The starting design was a 91-residue minibinder set against a barstar (barnase inhibitor) domain-containing protein from Pseudomonadota. All structures and binding outcomes here are predictions, with no experimental measurements behind them.

Target: MLVIEKLRPSNGSTAAADAALPREAGPATPTDNLLQAVRPNIVQSIRAFRPQDLQATAVRQGYHFLYANLGHAQSKPEVLDAIARQFTFPPHFGKNFDALYDCMTDPIHKAGNQPGFVVVLEQIPAYGKFDPEAREQLLDIFRDAADYWAERKVPFRCFYSFL

Starting binder: GSLEDLSEEELKRLEEIFEEKLRELVEKLLELREKGIKVSDLFSILAKAKRIFYKAKKRGRYEAVVELVEALESGDFEKIREVAEKYKGIR

Predicted starting complex, target first:
């Protein structure tokens, strides 16, 4: 239950769009949902999206925004710790991929319907003890989580960049 | 049973049972942890079973779905581990 008690709720308090972003005195607030052009429930490269823009859109849509920068992690435990810390997983989180899946799919059932998720995993390493196979396994966890939420008609969009 | 033709309603019912039993077991583990018993490996077994259950359901591997529900209903973590290991290759 503690592992499923909550993902960090939407950080609606950061709803202020970054002033450096869109509007130098904006006439028009961007009314388009950046995510409308993005297929939900897949795991994809972040490409030209900036995490700040994804965050602002998630806040406007009421989606949970989950962000982790993994560029300093050098092993599977360190990657999992960085995700757990930055996603605010409960303290009994096991440091393995099955536990990660559970955390990404479970805490929210308790709260009823979920609005949606935007997940950003920046600078995923593929060297040392976190090799390319481990990186693909990590992405597979998020693909499995995306499928879980798709069945529940909850948009789950996951963006990544590689180190 | 006839595993190739589970209806949408039957699958939904199996999922409800799976989630109910999973919640019961998680709550037991939390109680044991409060009493100082080490339960981290048992949580890992349940997390693995959950992941395989949903993969099996999506892939139409309904024999795995049924076996996992039965394993959770037994409350036997070694049985749950064995069934999860049996089906770990579901992609």
């Amino acid at each position: 239950m503690l592992v499923i008690e909550k993902l960090r709720p939407s950080n609606g308090s950061t709803a202020a769009a970054d002033a450096a972003l869109p509007r130098e005195a904006g006439p028009a607030t961007p009314t388009d949902n950046l995510l409308q052009a993005v297929r939900p429930n897949i795991v994809q490269s972040i490409r030209a999206f900036r995490p700040q823009d994804l965050q602002a859109t998630a806040v406007r849509q009421g989606y949970h925004f989950l962000y982790a920068n993994l560029g300093h992690a050098q092993s599977k435990p360190e990657v999992l710790d960085a995700i757990a810390r930055q996603f605010t997983f409960p303290p009994h989180f096991g440091k393995n991929f099955d536990a990660l899946y559970d955390c990404m799919t479970d805490p929210i059932h308790k709260a009823g319907n979920q609005p949606g998720f935007v997940v950003v995993l920046e600078q995923i390493p593929a060297y040392g003890k976190f090799d390319p196979e481990a990186r693909e396994q990590l992405l597979d966890i998020f693909r499995d989580a995306a499928d879980y939420w798709a069945e529940r008609k909850v948009p789950f969009r996951c963006f990544y960049s590689f180190l | 049973g006839s595993l190739e033709d589970l209806s949408e309603e039957e699958l939904k019912r199996l999922e409800e049972i799976f989630e109910e039993k999973l919640r019961e077991l998680v709550e037991k583990l939390l109680e044991l942890r409060e009493k100082g018993i080490k339960v981290s490996d048992l949580f890992s077994i349940l997390a693995k079973a959950k992941r395989i259950f949903y993969k099996a359901k999506k892939r139409g591997r309904y024999e795995a779905v049924v076996e996992l529900v039965e394993a959770l209903e037994s409350g036997d973590f070694e049985k749950i581990r064995e069934v999860a290991e049996k089906y770990k290759g579901i992609r």

The binder's second helix lay across an acidic, mostly helical surface. Its Lys50, Arg51, Lys55, Lys57 and Lys58 formed salt bridges with a patch comprising target Asp98, Asp102, Asp144, Asp147 and Glu151, while its Tyr54 rested on target Tyr148. The first helix reached target Met1, Leu2, His92 and Arg152. Each design was made from the best one so far, called the parent.

## Design 1: position 51

The binder was altered by mutating arginine 51 to valine. The arginine had bridged target Asp98 and Asp144 and lain against Tyr101 and Ile141. The predicted grip was greatly loosened. Valine still touched target Asp98 and Tyr101, but a short, uncharged side chain cannot form salt bridges, which probably explains the loss.

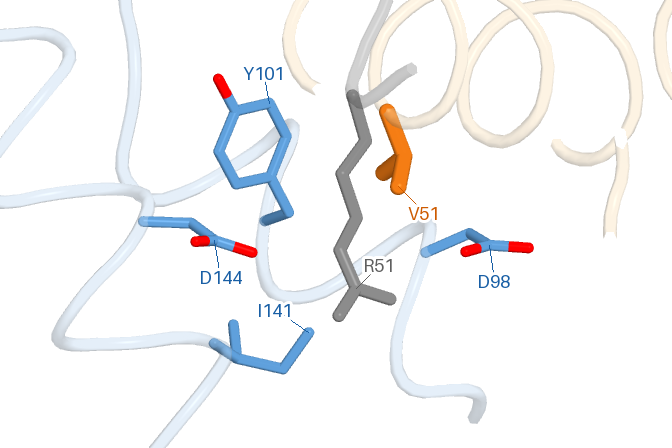
Arginine 51 (gray, old) to valine (orange, new), with target Asp98, Tyr101, Ile141 and Asp144 in blue. In every panel, a dashed line is a polar contact in that particular model; a bond that most other predictions lack is treated as absent in the text.

## Design 2: position 54

Tyrosine 54 to lysine replaced the ring that rested on target Tyr148 and hydrogen-bonded to Arg152. Introducing it sharply lowered predicted binding, and no reliable pose emerged. Lysine presumably packed poorly in place of a ring, and it would bring positive charge near target Arg152.

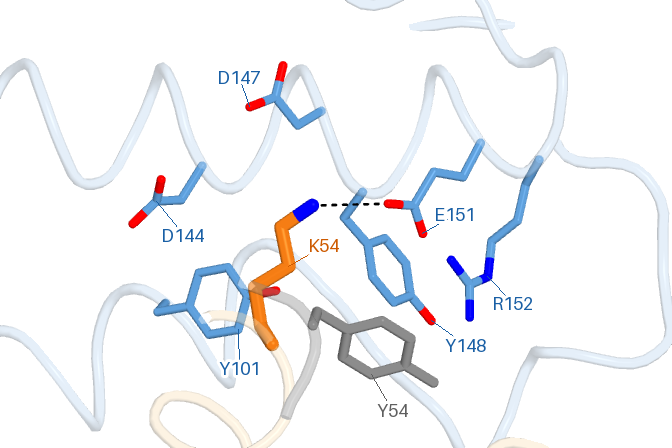
Tyrosine 54 to lysine, near target Tyr148, Glu151 and Arg152.

## Design 3: positions 27 and 54

Glutamate 27 to aspartate, at a first-helix site without steady target contact, accompanied tyrosine 54 to histidine, opposite target Tyr148 and Arg152. Think of the pair as a predicted downgrade. The pose shifted, and histidine stayed on target Tyr148 without the hydrogen bond. Binder Asp27 found no partner, making the smaller ring the likelier cause.

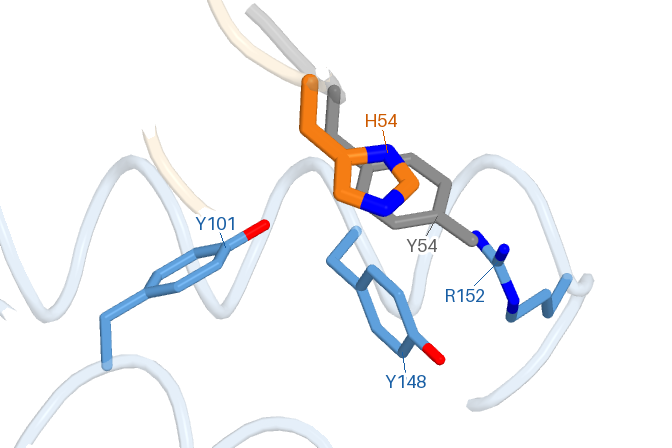
Tyrosine 54 to histidine, with target Tyr101, Tyr148 and Arg152.

## Design 4: positions 27 and 50

The mutations were glutamate 27 to aspartate and lysine 50 to methionine. The lysine had paired with target Asp102, hydrogen-bonded to Thr105 and leaned on Tyr101. The modelled grip became far looser, and the binder could not be placed with confidence. Methionine has similar length but no ammonium group, so lost polar contacts are a plausible explanation.

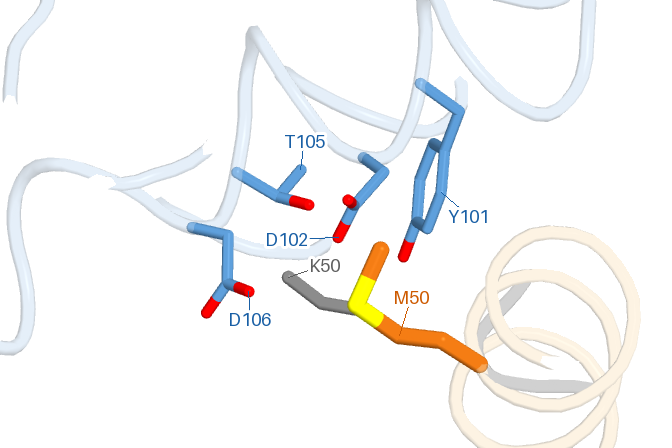
Lysine 50 to methionine, overlaid on the parent's pose beside target Tyr101, Asp102 and Thr105.

## Design 5: positions 15, 27, 30 and 44

This design combined glutamate 15 to valine, glutamate 27 to aspartate, leucine 30 to methionine and serine 44 to glycine. Binder Glu15 had paired with target Arg152, Leu30 had touched target Met1 and Leu2, and Ser44 had grazed target Asn96. Introducing the set lowered predicted binding. Of the new residues, only Met30 brushed the target, at Leu2. The missing salt bridge or a helix-weakening glycine could have contributed.

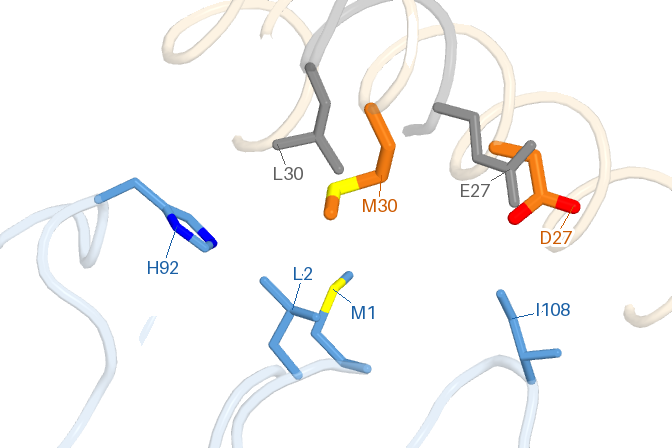
Leucine 30 to methionine and glutamate 27 to aspartate, with target Met1, Leu2, His92 and Ile108.

## Design 6: positions 27, 33, 43 and 54

Glutamate 27 to isoleucine came with arginine 33 to tyrosine, phenylalanine 43 to alanine and tyrosine 54 to methionine. Only Arg33, on target His92, and Tyr54, on target Tyr148 and Arg152, had made steady contacts. The combination was a computed downgrade. Binder Tyr33 let go of the target, Ala43 grazed target Val3, and Met54 touched target Tyr148 without the hydrogen bond. That fits a preference for tyrosine at 54, though no mutation was isolated.

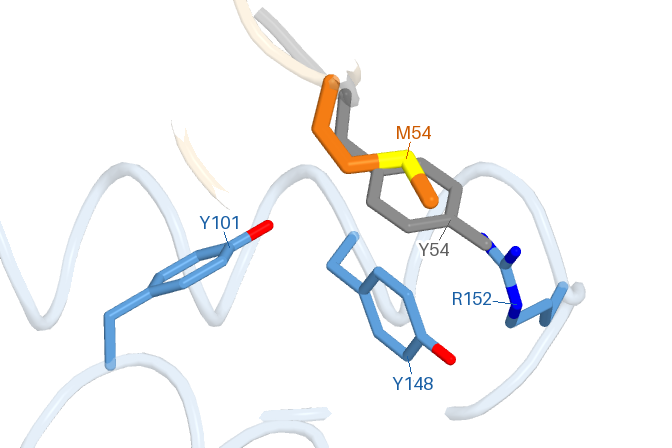
Tyrosine 54 to methionine, with target Tyr101, Tyr148 and Arg152.

## Design 7: position 48

The second helix was altered by mutating lysine 48 to arginine, where the lysine had simply rested against target Asp98. The predicted grip tightened, and this became the parent. Arginine added a salt bridge to that aspartate, probably because its longer reach and broad guanidinium group suited the carboxylate. Binder Arg23, Glu27 and Phe43 also picked up target His109, Lys110 and His92, respectively.

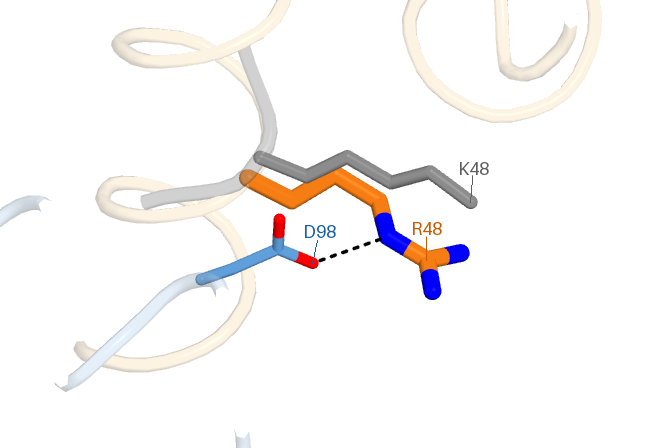
Lysine 48 to arginine, beside target Asp98.

## Design 8: positions 27, 50, 51 and 55

Here glutamate 27 went to aspartate, lysine 50 to leucine, arginine 51 to glutamine and lysine 55 to arginine. Binder Glu27 had paired with target Lys110, and the others with target Asp98, Asp102 and Asp144. Introducing these mutations greatly lowered predicted binding and left no dependable pose. Removing the charges at 50 and 51 seems the likeliest cause, although the effects cannot be separated.

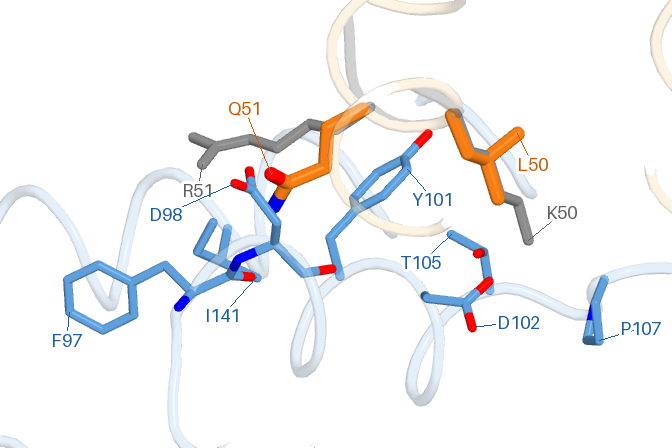
Lysine 50 to leucine and arginine 51 to glutamine, overlaid on the parent's pose near target Asp98, Tyr101 and Asp102.

## Design 9: position 33

Arginine 33 to valine shortened a first-helix residue that only skimmed target Met1, Pro91 and His92. Think of it as roughly neutral for predicted binding; the parent was kept. Valine made no steady contact, and binder Arg23 and Glu27 lost theirs, while Lys50 gained a hydrogen bond to the backbone of target Thr105. These first-helix contacts apparently mattered little.

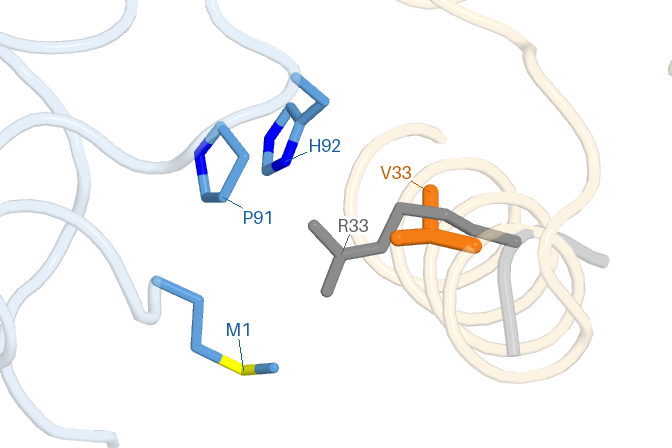
Arginine 33 to valine, with target Met1, Pro91 and His92.

## Design 10: positions 22, 27, 54 and 55

The binder was altered by leucine 22 to isoleucine, glutamate 27 to aspartate, tyrosine 54 to leucine and lysine 55 to proline. The first pair had contacted target His109 and Lys110, the second target Tyr148, Arg152 and Asp144. The computed grip loosened drastically, with no trustworthy placement. Proline may have distorted the main binding helix, compounding the loss of a ring and a charge.

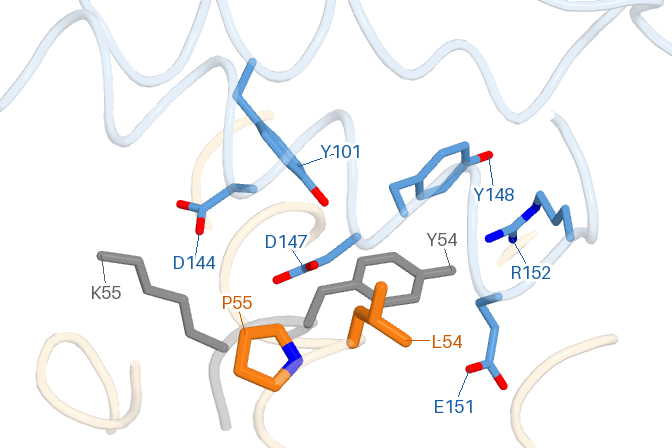
Tyrosine 54 to leucine and lysine 55 to proline, near target Asp144, Tyr148 and Arg152.

## Design 11: positions 15 and 51

Glutamate 15 to aspartate shortened a partner of target Arg152, and arginine 51 to glutamate reversed the charge between target Asp98 and Asp144. Introducing both lowered expected binding severely, and the pose became uncertain. Repulsion between binder Glu51 and those aspartates probably dominated.

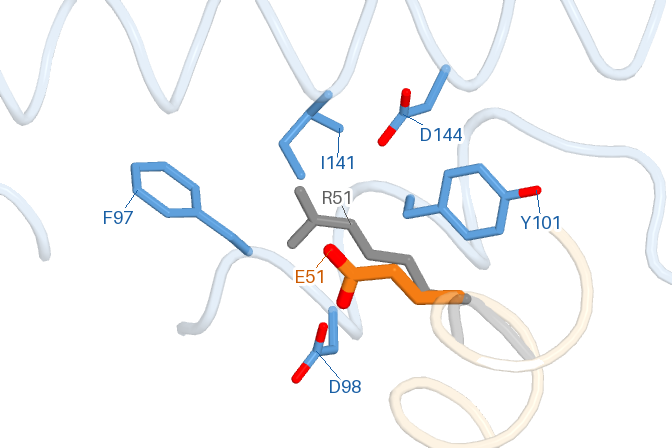
Arginine 51 to glutamate, overlaid on the parent's pose among target Asp98, Tyr101, Ile141 and Asp144.

## Design 12: position 47

Alanine 47 to histidine enlarged a second-helix residue sitting against target Asp98 and Asp102. It was about neutral for predicted binding, so the parent stayed. Histidine kept those contacts and added target Ala99, but binder Glu19, Arg23 and Glu27 lost their partners. The gains and losses may have cancelled.

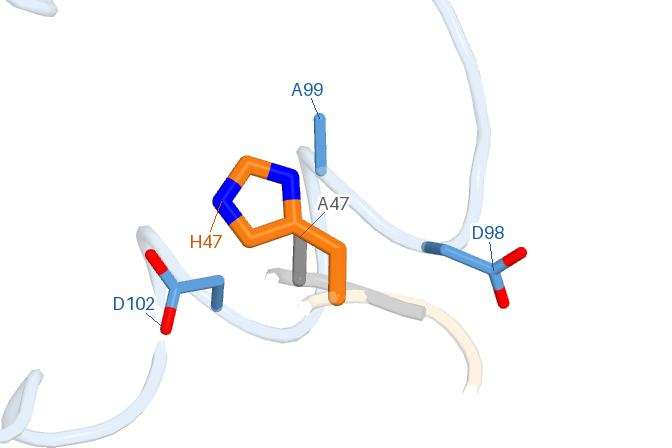
Alanine 47 to histidine, with target Asp98, Ala99 and Asp102.

## Design 13: positions 5, 26, 47 and 55

The mutations were aspartate 5 to glutamate, valine 26 to alanine, alanine 47 to histidine and lysine 55 to arginine. Binder Asp5 lay in a loop without steady contact, Val26 touched target His109, Ala47 met target Asp98 and Asp102, and Lys55 paired with target Asp144. The modelled grip tightened, and all four were carried forward.

Binder Arg55 now packed against target Asp144 as well as pairing with it. Ala26 met target Leu2, His47 added target Ala99, and binder Arg91 reached target Asp140. Since His47 alone had been neutral, the gain probably came from the other mutations or the combination.

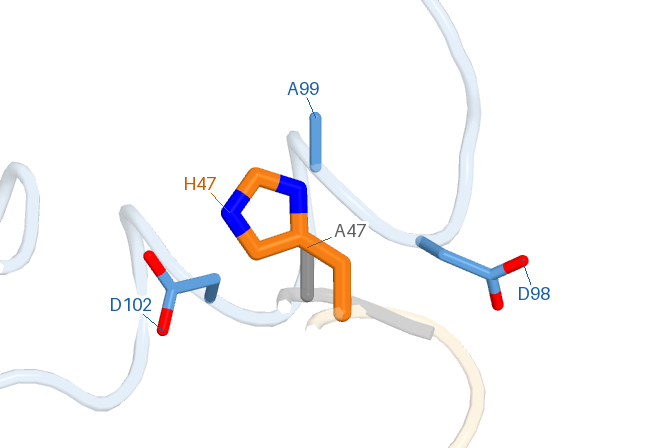
Alanine 47 to histidine, against target Asp98, Ala99 and Asp102.

## Design 14: position 55

Arginine 55 to glutamate reversed the charge facing target Asp144. Introducing it steeply lowered predicted binding, and no convincing pose remained. An attraction had most likely become a repulsion, with target Asp140 also nearby.

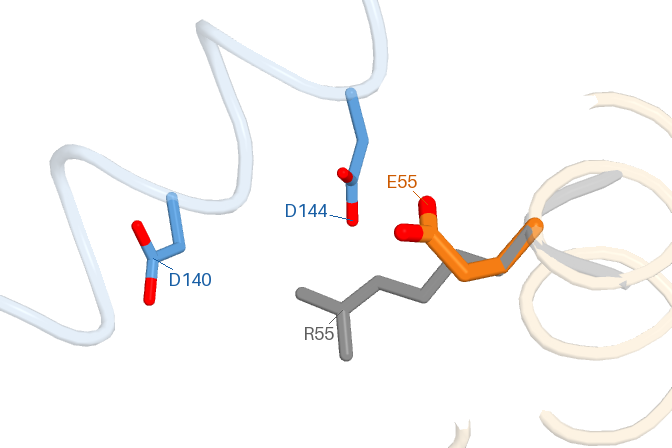
Arginine 55 to glutamate, overlaid on the parent's pose beside target Asp140 and Asp144.

## Design 15: positions 30 and 58

Leucine 30 to lysine changed a residue touching target Met1, and lysine 58 to histidine changed one salt-bridged to target Asp147. Think of the pair as a predicted upgrade; it became the parent. The pose shifted, with binder His58 lying against target Asp147 and Glu151 and hydrogen-bonding to the latter. Binder Arg59 gained a salt bridge to target Asp144, while Lys30 made no steady contact. Better seating of this end of the helix is a reasonable explanation, but neither mutation was tested alone.

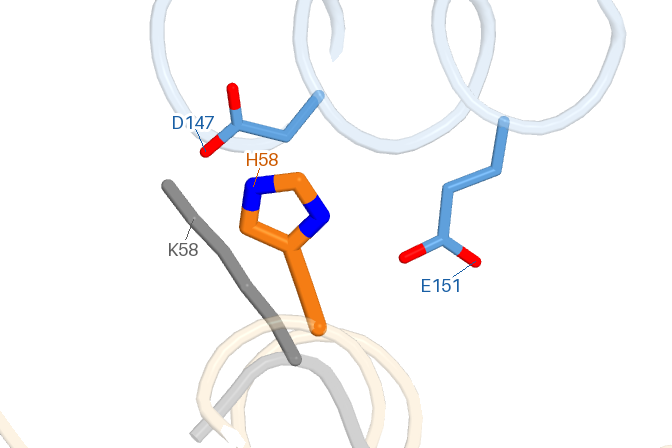
Lysine 58 to histidine, with target Asp147 and Glu151.

## Design 16: position 58

The binder was altered by mutating histidine 58 to aspartate, removing the ring that met target Asp147 and Glu151. Its predicted grip was much loosened, and its placement became unreliable. The new carboxylate was probably repelled by those acidic neighbours.

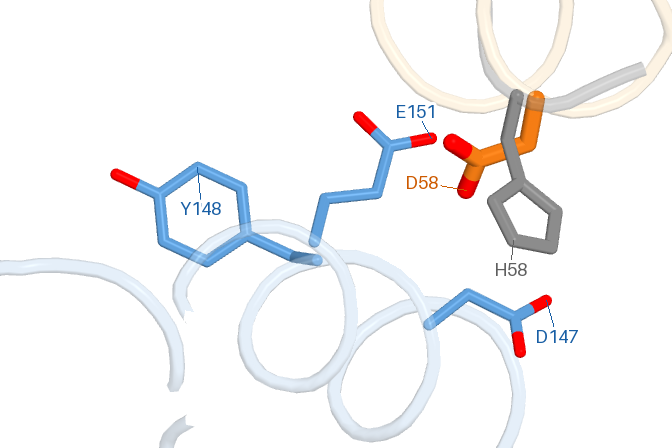
Histidine 58 to aspartate, overlaid on the parent's pose near target Asp147, Tyr148 and Glu151.

## The resulting binder

Design 15 was the best overall, with a confidently modelled interface and far better predicted binding than the start. It had acquired Glu5, Ala26, Lys30, His47, Arg48, Arg55 and His58.

Final binder: GSLEELSEEELKRLEEIFEEKLRELAEKLKELREKGIKVSDLFSILHRAKRIFYRAKHRGRYEAVVELVEALESGDFEKIREVAEKYKGIR

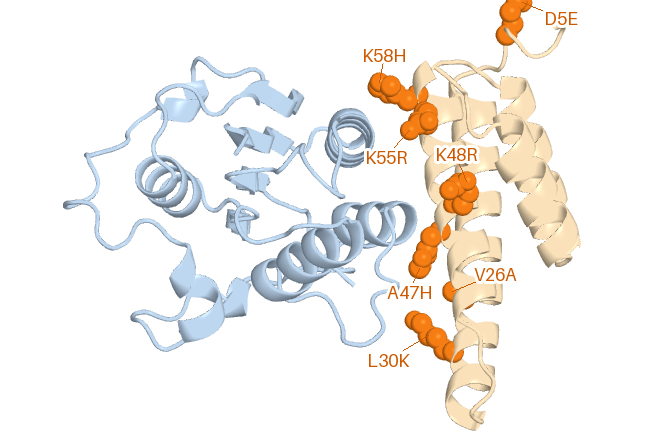
The final complex, with the target pale blue, the binder pale orange and the side chains that differ from the start as orange spheres.

The predictions favor a binder whose second helix presents long, positive side chains to the target's acidic face. That means Arg48 for target Asp98, Lys50 for target Asp102 and Thr105, Arg51 between target Asp98 and Asp144, Arg55 and Arg59 for target Asp144, and Lys57 for target Glu151. They also favor tyrosine at 54 against target Tyr148. Every design replacing it fared worse, although its hydrogen bond was absent from the final complex, so the ring's fit may matter more.

Histidine suited binder position 58, position 47 accepted alanine or histidine, and first-helix position 33 tolerated valine. The predictions argue against acidic residues at 51, 55 or 58, against removing the charge at 51 and probably 50, and, more tentatively, against proline or glycine within the binding helix.